# Side-chain changes in a minibinder against a Eubacteriales nucleotidyl transferase domain

The target is a polymerase nucleotidyl transferase domain-containing protein from Eubacteriales.

Target sequence: MTEKKIREVLDKFAEEAKKIYGTKLESLILYGSCARGDFENDSDIDILILLNVPLESINSERKRILDISDKLDLEYDVVLAPVVQNYELYQKYISVSVFYQNVEREGVKIA

Starting binder: SDAELLLEFYENQLQGIIEFVEDYKKTENKKNRTRFLIRLRIMLKYLSHTARDLKRAIRREAREAGIGGENQ

In silico complex, binder last:
């Protein structure tokens, strides 16, 4: 897995996410080893998807993007690891979550 | 408290996992089993981050209350 392949996959993923979510999409954030640049061949491509939708809609919104990630995983032989979260909850928990604080520090906004 | 907020966050993630598993069990299409398991692994990875934060917050609150920190 190369930086070029990761960029190609992320560009396509971001394009599809924007089509699906439109104005509901607050941000797409690459995090983890791919954001730091210390990824390995078997590394997940970790993406946090922040949506302006009600919490009860999160599961259905996740299903919509998982079909896209499955297609890209097959096409590029990678593992996209999208995590869909309600933006309001992200803002609520960032003060107490070391994980979200690391995403803020190391993450790369791709949309 | 931090622990109470993290517990709420943990519960929300758990509920999402439960619903994901229940939806899979209701589906007659089992040919997507491998993809289901890959996605479940990703959700568990995400949950483990919150669990780690919650355990730290619990240990901190116990220390502040003098539980388990009697002898130094």
């Amino acid at each position: 897995m190369t930086e070029k392949k990761i960029r190609e996959v992320l560009d396509k993923f971001a394009e599809e996410a924007k089509k699906i979510y439109g104005t509901k999409l607050e941000s797409l954030i690459l995090y983890g080893s791919c954001a730091r640049g210390d990824f390995e061949n078997d590394s997940d491509i970790d993406i946090l998807i922040l949506l302006n939708v009600p919490l009860e809609s999160i599961n259905s919104e996740r299903k919509r993007i998982l079909d896209i990630s499955d297609k890209l995983d097959l096409e590029y032989d990678v593992v996209l690891a999208p995590v869909v979260q309600n933006y309001e909850l992200y803002q609520k928990y960032i003060s107490v979550s070391v994980f979200y604080q690391n995403v803020e520090r190391e993450g790369v906004k791709i949309a | 408290s931090d622990a109470e907020l993290l517990l709420e966050f943990y519960e929300n993630q758990l509920q999402g996992i439960i619903e994901f598993v229940e939806d899979y069990k209701k589906t007659e299409n089992k040919k997507n089993r491998t993809r289901f398991l890959i996605r479940l692994r990703i959700m568990l990875k995400y949950l483990s981050h919150t669990a780690r934060d919650l355990k730290r917050a619990i240990r901190r609150e116990a220390r502040e209350a003098g539980i388990g920190g009697e002898n130094q």

All structures and binding outcomes here come from computation, and none has been measured.

## F9W + D23Q + M43W

This variant is predicted to bind much worse than the starting design. In binder helix 1, F9 lay against target Y93 and Y100, and D23 paired with target K63. In helix 2, M43 only grazed target R62. Added bulk and a lost charge could both hurt, but the variant cannot be placed reliably enough to tell.

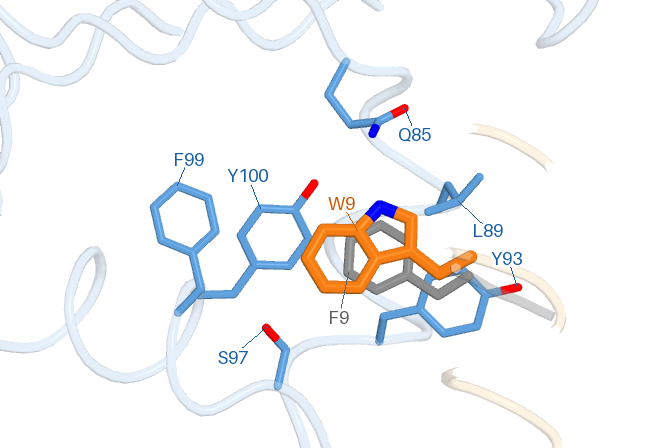
F9W near target L89, Y93 and Y100, with the old side chain gray, the new one orange and target residues blue. Each close-up shows one of several predicted models, with close polar atoms joined by dashes; some don't hold up in repeat predictions, and the text doesn't count them.

## F9H + R39F + Y46H

Predicted affinity rises, and this variant becomes the incumbent. Binder H9 keeps the contacts with target Y93 and Y100 and adds a hydrogen bond to Y100. In helix 2, F39 gives up arginine's salt bridge to target D70 but stays against L66, a natural partner for a hydrophobic ring. H46 retains target V83 and the hydrogen bond to Y100, while losing the one to Q85. Small polar rings may suit the area around Y100, though the three changes share the credit.

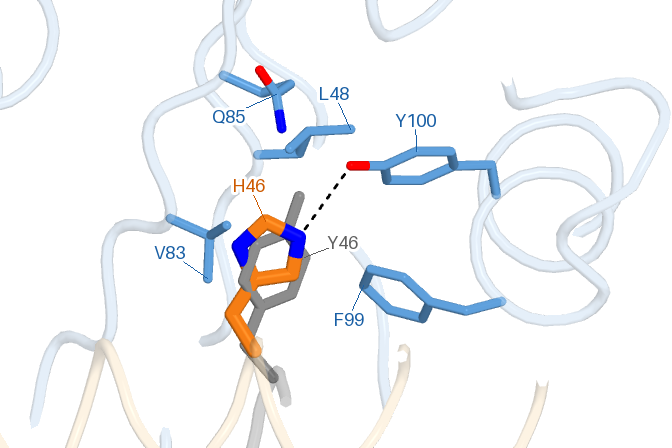
Y46H beside target V83, Q85, F99 and Y100.

## L5N + K45I

The modelled interaction gets much weaker. In binder helix 1, L5 covered target V96, whereas the polar N5 meets Y93 instead. In helix 2, K45 formed salt bridges with target D44 and D46, which isoleucine cannot do. Each change plausibly removes a good chemical match.

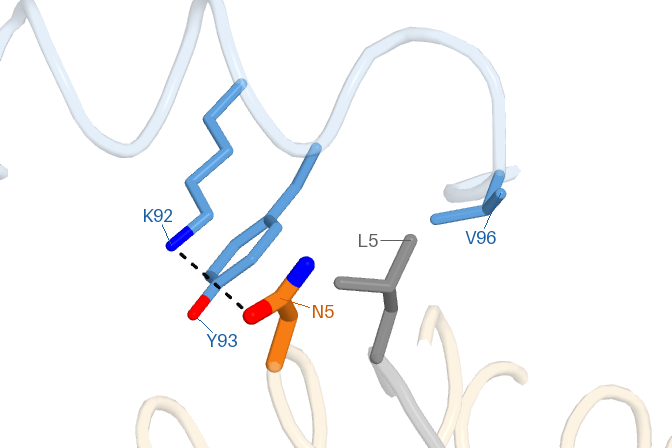
L5N near target K92, Y93 and V96.

## E8V + E19D + R41P

These changes come out far behind in the prediction. In binder helix 1, V8 loses glutamate's salt bridge to target K92, and the shorter D19 loses the hydrogen bond to target N59. P41 drops arginine's salt bridge to target D44, and proline may also distort helix 2.

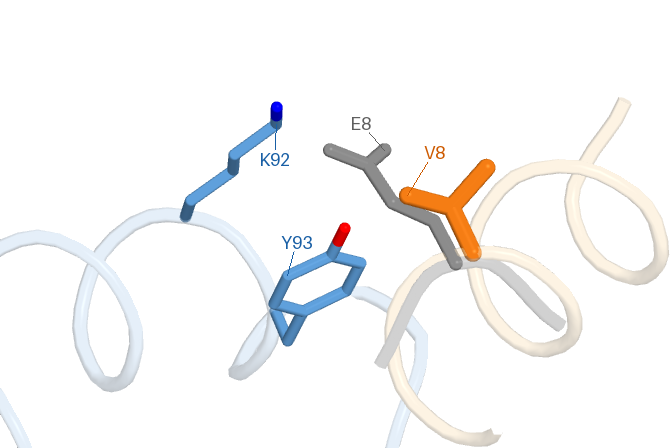
E8V next to target K92 and Y93.

## L6F + E19D + H49E

Predicted affinity falls sharply. In binder helix 1, F6 keeps leucine's contacts with target V96 and S97 and adds Y93, while D19 again loses the bond to N59. In helix 2, E49 stays against target F99 but offers it a charge instead of a ring. Binder L5 also leaves V96 and E8 loses K92, so the larger F6 may be nudging its neighbors aside.

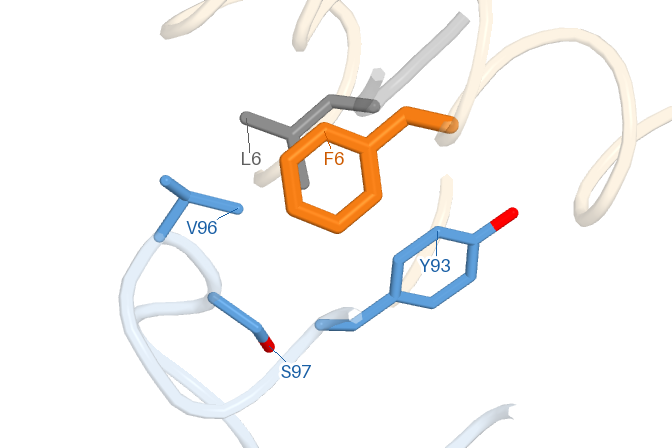
L6F among target Y93, V96 and S97.

## G16D + T34R + R35G

This set is predicted to bind much better and is the new incumbent. Binder D16 keeps glycine's backbone hydrogen bond to target N59 and adds side-chain contact there, probably also steadying helix 1. In helix 2, G35 surrenders the salt bridge to target D70. R34 takes it over and also reaches target L74, where threonine had no lasting contact. The arginine has effectively moved one position, although no variant isolates that effect.

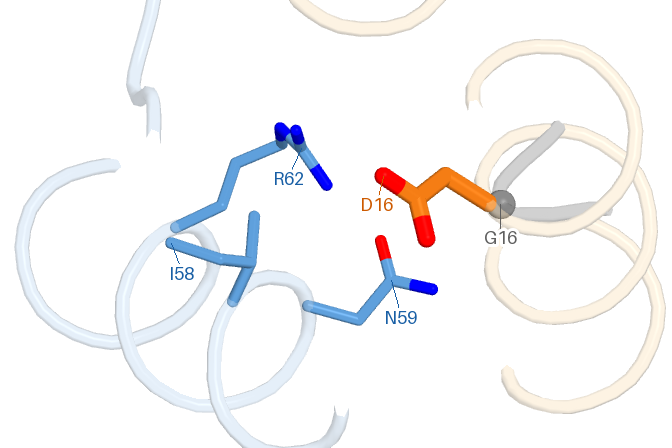
G16D facing target I58, N59 and R62.

## D2T + L6W + N12W

The combination is computed to be strongly unfavorable. All three changes sit in binder helix 1. T2 still touches target V96, but W6 trades V96 for Y93. W12 reaches target L55, which asparagine only brushed. Hydrogen bonds from binder H46 to target Y100 and from D53 to the F99 backbone disappear, suggesting that bulk at position 6 may disturb this patch.

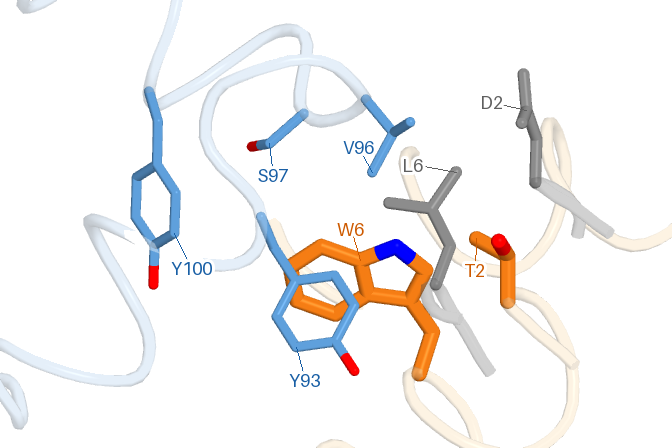
L6W and D2T near target Y93, V96, S97 and Y100.

## H9Y + D23E + D53M

The prediction puts this variant far behind. Binder Y9 preserves histidine's contacts and adds target L89, and E23 keeps the salt bridge to target K63. The clearest loss is in helix 2, where D53 hydrogen-bonded to target S97 and the backbone of V98 and F99. Methionine merely rests against V98, so the missing carboxylate is a likely cause.

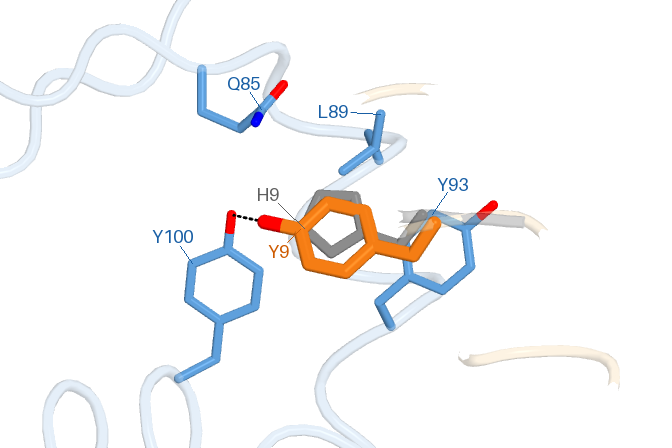
H9Y beside target Q85, L89, Y93 and Y100.

## L5N + N32H + I42K

This variant is predicted to bind far worse. Binder N5 again lets go of target V96, while H32 in helix 2 keeps asparagine's hydrogen bond to target D67. I42 lay across target A81, P82 and V83. K42 retains only A81 of these and pairs with target D44 and D46, as binder K45 loses D44. The two lysines may be competing for the same acidic spot.

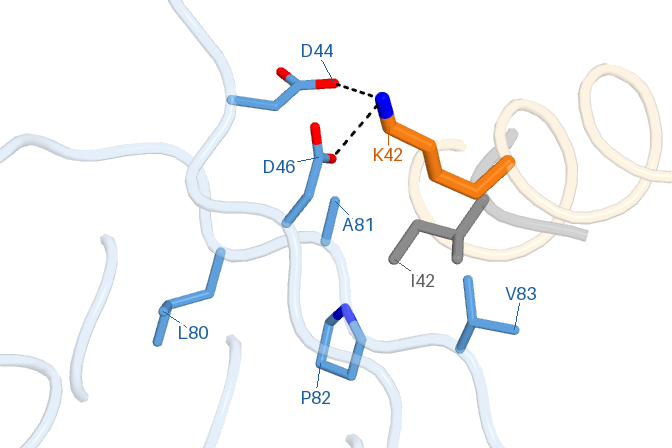
I42K near target D44, D46, A81, P82 and V83.

## I42A + H49Q + R56N

Predicted affinity is essentially unchanged, and the incumbent stays. In binder helix 2, A42 holds target A81 but loses P82 and V83, Q49 still touches F99, and N56 drops arginine's faint contact with V98. These positions seem tolerant of small or neutral replacements, unless gains elsewhere, such as binder D16 pairing with target R62, mask a cost.

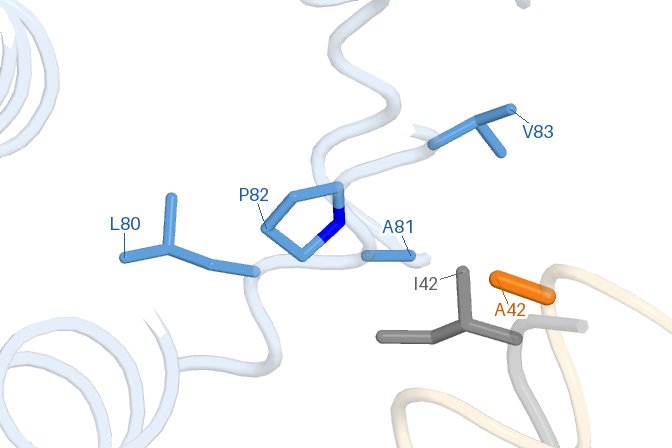
I42A opposite target A81, P82 and V83.

## D2I + R41K

The modelled interaction gets weaker. At the start of binder helix 1, I2 touches target V96 just as aspartate did. K41 keeps the positive charge but loses the salt bridge to target D44, perhaps because it lacks arginine's reach. Binder D53 also loses hydrogen bonds to target S97 and F99.

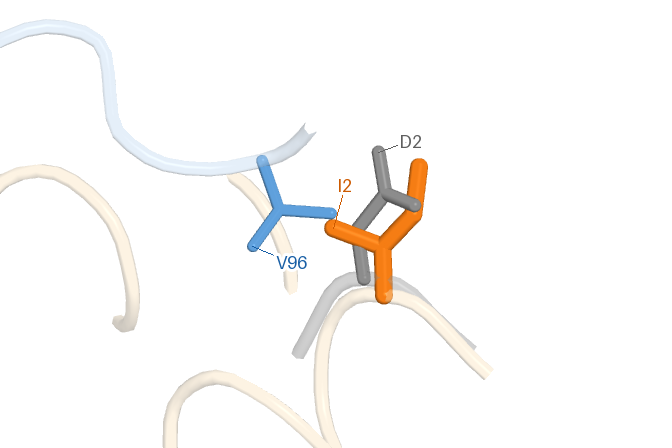
D2I next to target V96.

## H9K + R41H + H46W

Predicted affinity drops steeply. Binder H9 and H46 both hydrogen-bonded to target Y100, and R41 paired with target D44. A flexible lysine, a short histidine and a bulky tryptophan could each disrupt those contacts, but the modelled complex is too uncertain to show what replaces them.

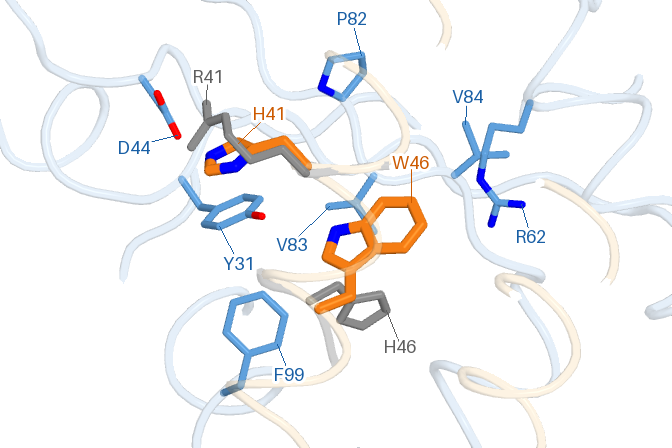
H46W and R41H, laid onto the earlier design's pose, near target D44, P82, V83 and F99.

## L5F + D16R

This pair comes out behind in the prediction. Binder F5 keeps target Y93 and V96 and adds K92. R16 retains the backbone bond to target N59, but its side chain moves to L55. A positive charge near target R62 may be unwelcome, and further along helix 1, binder E19 loses its bond to N59 and F20 leaves L66.

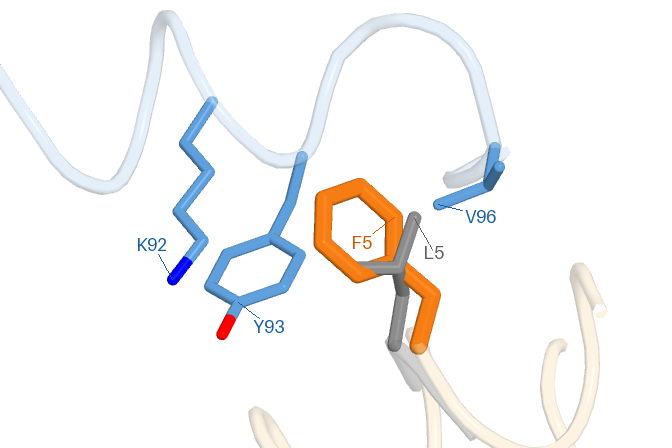
L5F against target K92, Y93 and V96.

## G35K + R41E + H49Q

These helix 2 changes are computed to be unfavorable. Where glycine hardly touched the target, binder K35 lies along L66, S69 and D70, hydrogen-bonds to S69 and the L80 backbone, and pairs with D73. Q49 keeps target F99. However, E41 replaces the salt bridge to target D44 with a like charge, which may outweigh the new contacts.

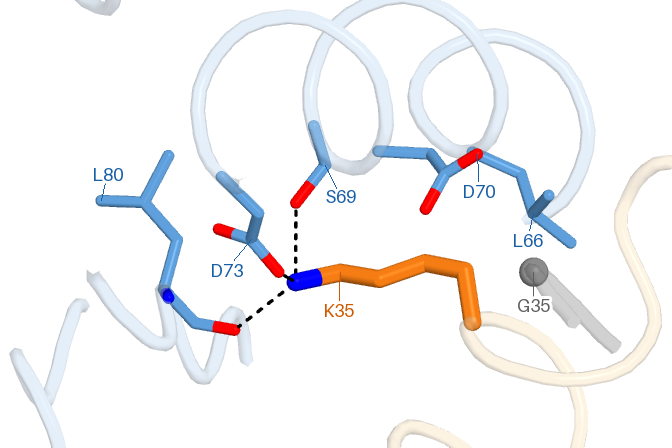
G35K among target L66, S69, D70, D73 and L80.

## E8R + R34I + I38Y

Predicted affinity falls. Binder R8 loses glutamate's salt bridge to target K92 and its hydrogen bond to Y93. In helix 2, I34 gives up target D70 and L74, and Y38 finds no stable partner where isoleucine skimmed D70 and D73. Losing the charge pairing on both helices is a reasonable explanation.

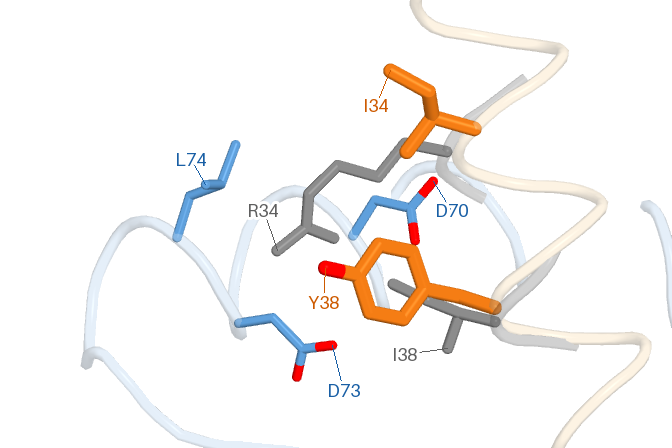
I38Y and R34I near target D70, D73 and L74.

## N12W + N32R

The modelled interaction gets stronger, making this variant the incumbent. Binder W12 spreads over target L55, I58, Q85 and L89, a largely hydrophobic surface that asparagine hardly used. R32 turns a hydrogen bond with target D67 into a salt bridge, and binder D16 switches from N59 to R62. Either change could drive the gain. W12 reached only L55 when combined with D2T + L6W, so its fit appears to depend on its neighbors.

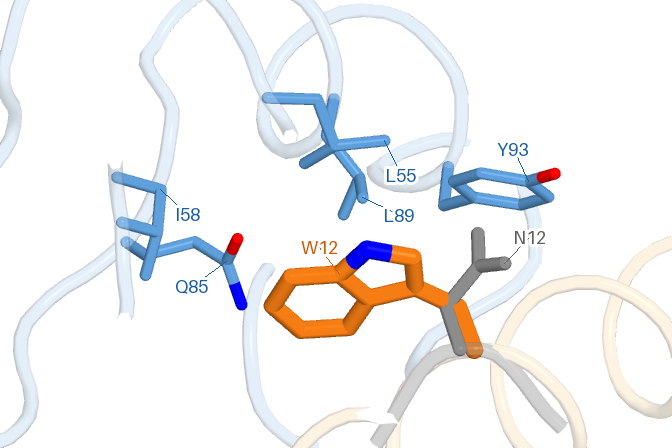
N12W beside target L55, I58, Q85, L89 and Y93.

## H9K + E19P + F39L

This variant is predicted to bind much worse. Binder K9 loses target L89 and the hydrogen bond to Y100. E19 was only marginally in contact with target N59 by now, but proline probably strains helix 1. L39 keeps target R62, L66 and P82 while missing I65 and S69, which the larger phenylalanine covered.

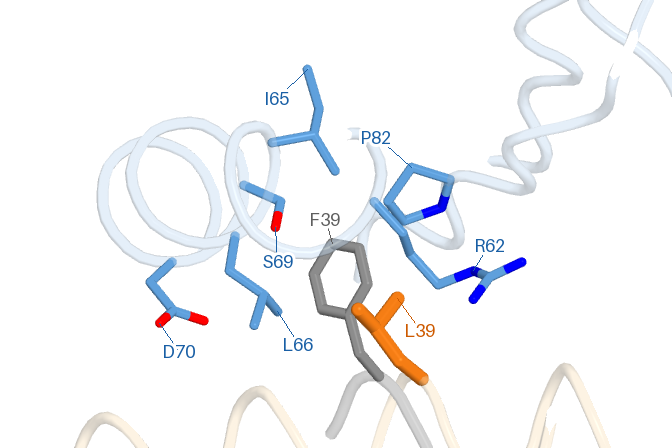
F39L near target R62, I65, L66, S69 and P82.

## What the predictions favor

The best design carries F9H + N12W + G16D + N32R + T34R + R35G + R39F + Y46H, and is predicted to bind much better than the start, with a confidently modelled interface.

Final binder: SDAELLLEHYEWQLQDIIEFVEDYKKTENKKRRRGFLIFLRIMLKHLSHTARDLKRAIRREAREAGIGGENQ

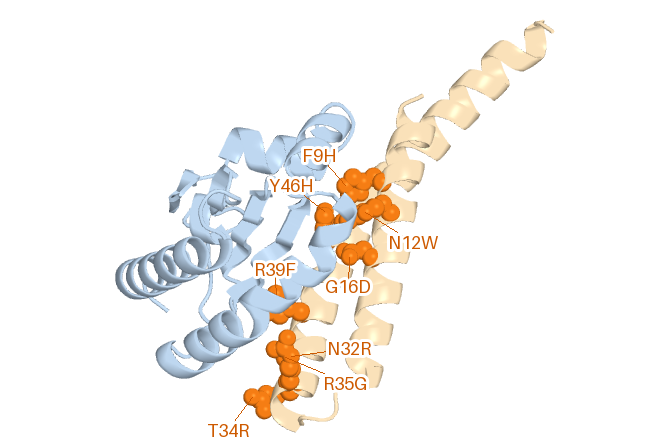
The final complex, with the target pale blue, the binder pale orange and side chains that differ from the start as orange spheres.

Every variant combined several changes, so preferences at single positions are inferences. The predictions favor hydrophobic cover from binder L5 and L6 over target V96, W12 over L55, I58 and L89, and F39 over I65, L66 and P82. Around target Y100, they favor compact hydrogen-bonding rings, histidines at binder positions 9 and 46. Binder D53 supplies a carboxylate for the backbone of target V98 and F99.

Charges do best when they complement the target. Acidic binder residues at 8, 16 and 23 meet target K92, R62 and K63, while binder R32, R41 and K45 meet target D67, D44 and D46. Binder R34 paired with target D70 when introduced, though that contact is not evident in the final model.

The predictions argue against helix prolines, larger rings at binder positions 6 and 9, asparagine at 5, a second lysine at 42, and replacing R41 or D53. Extra contacts do not seem to repay the loss of these pairings.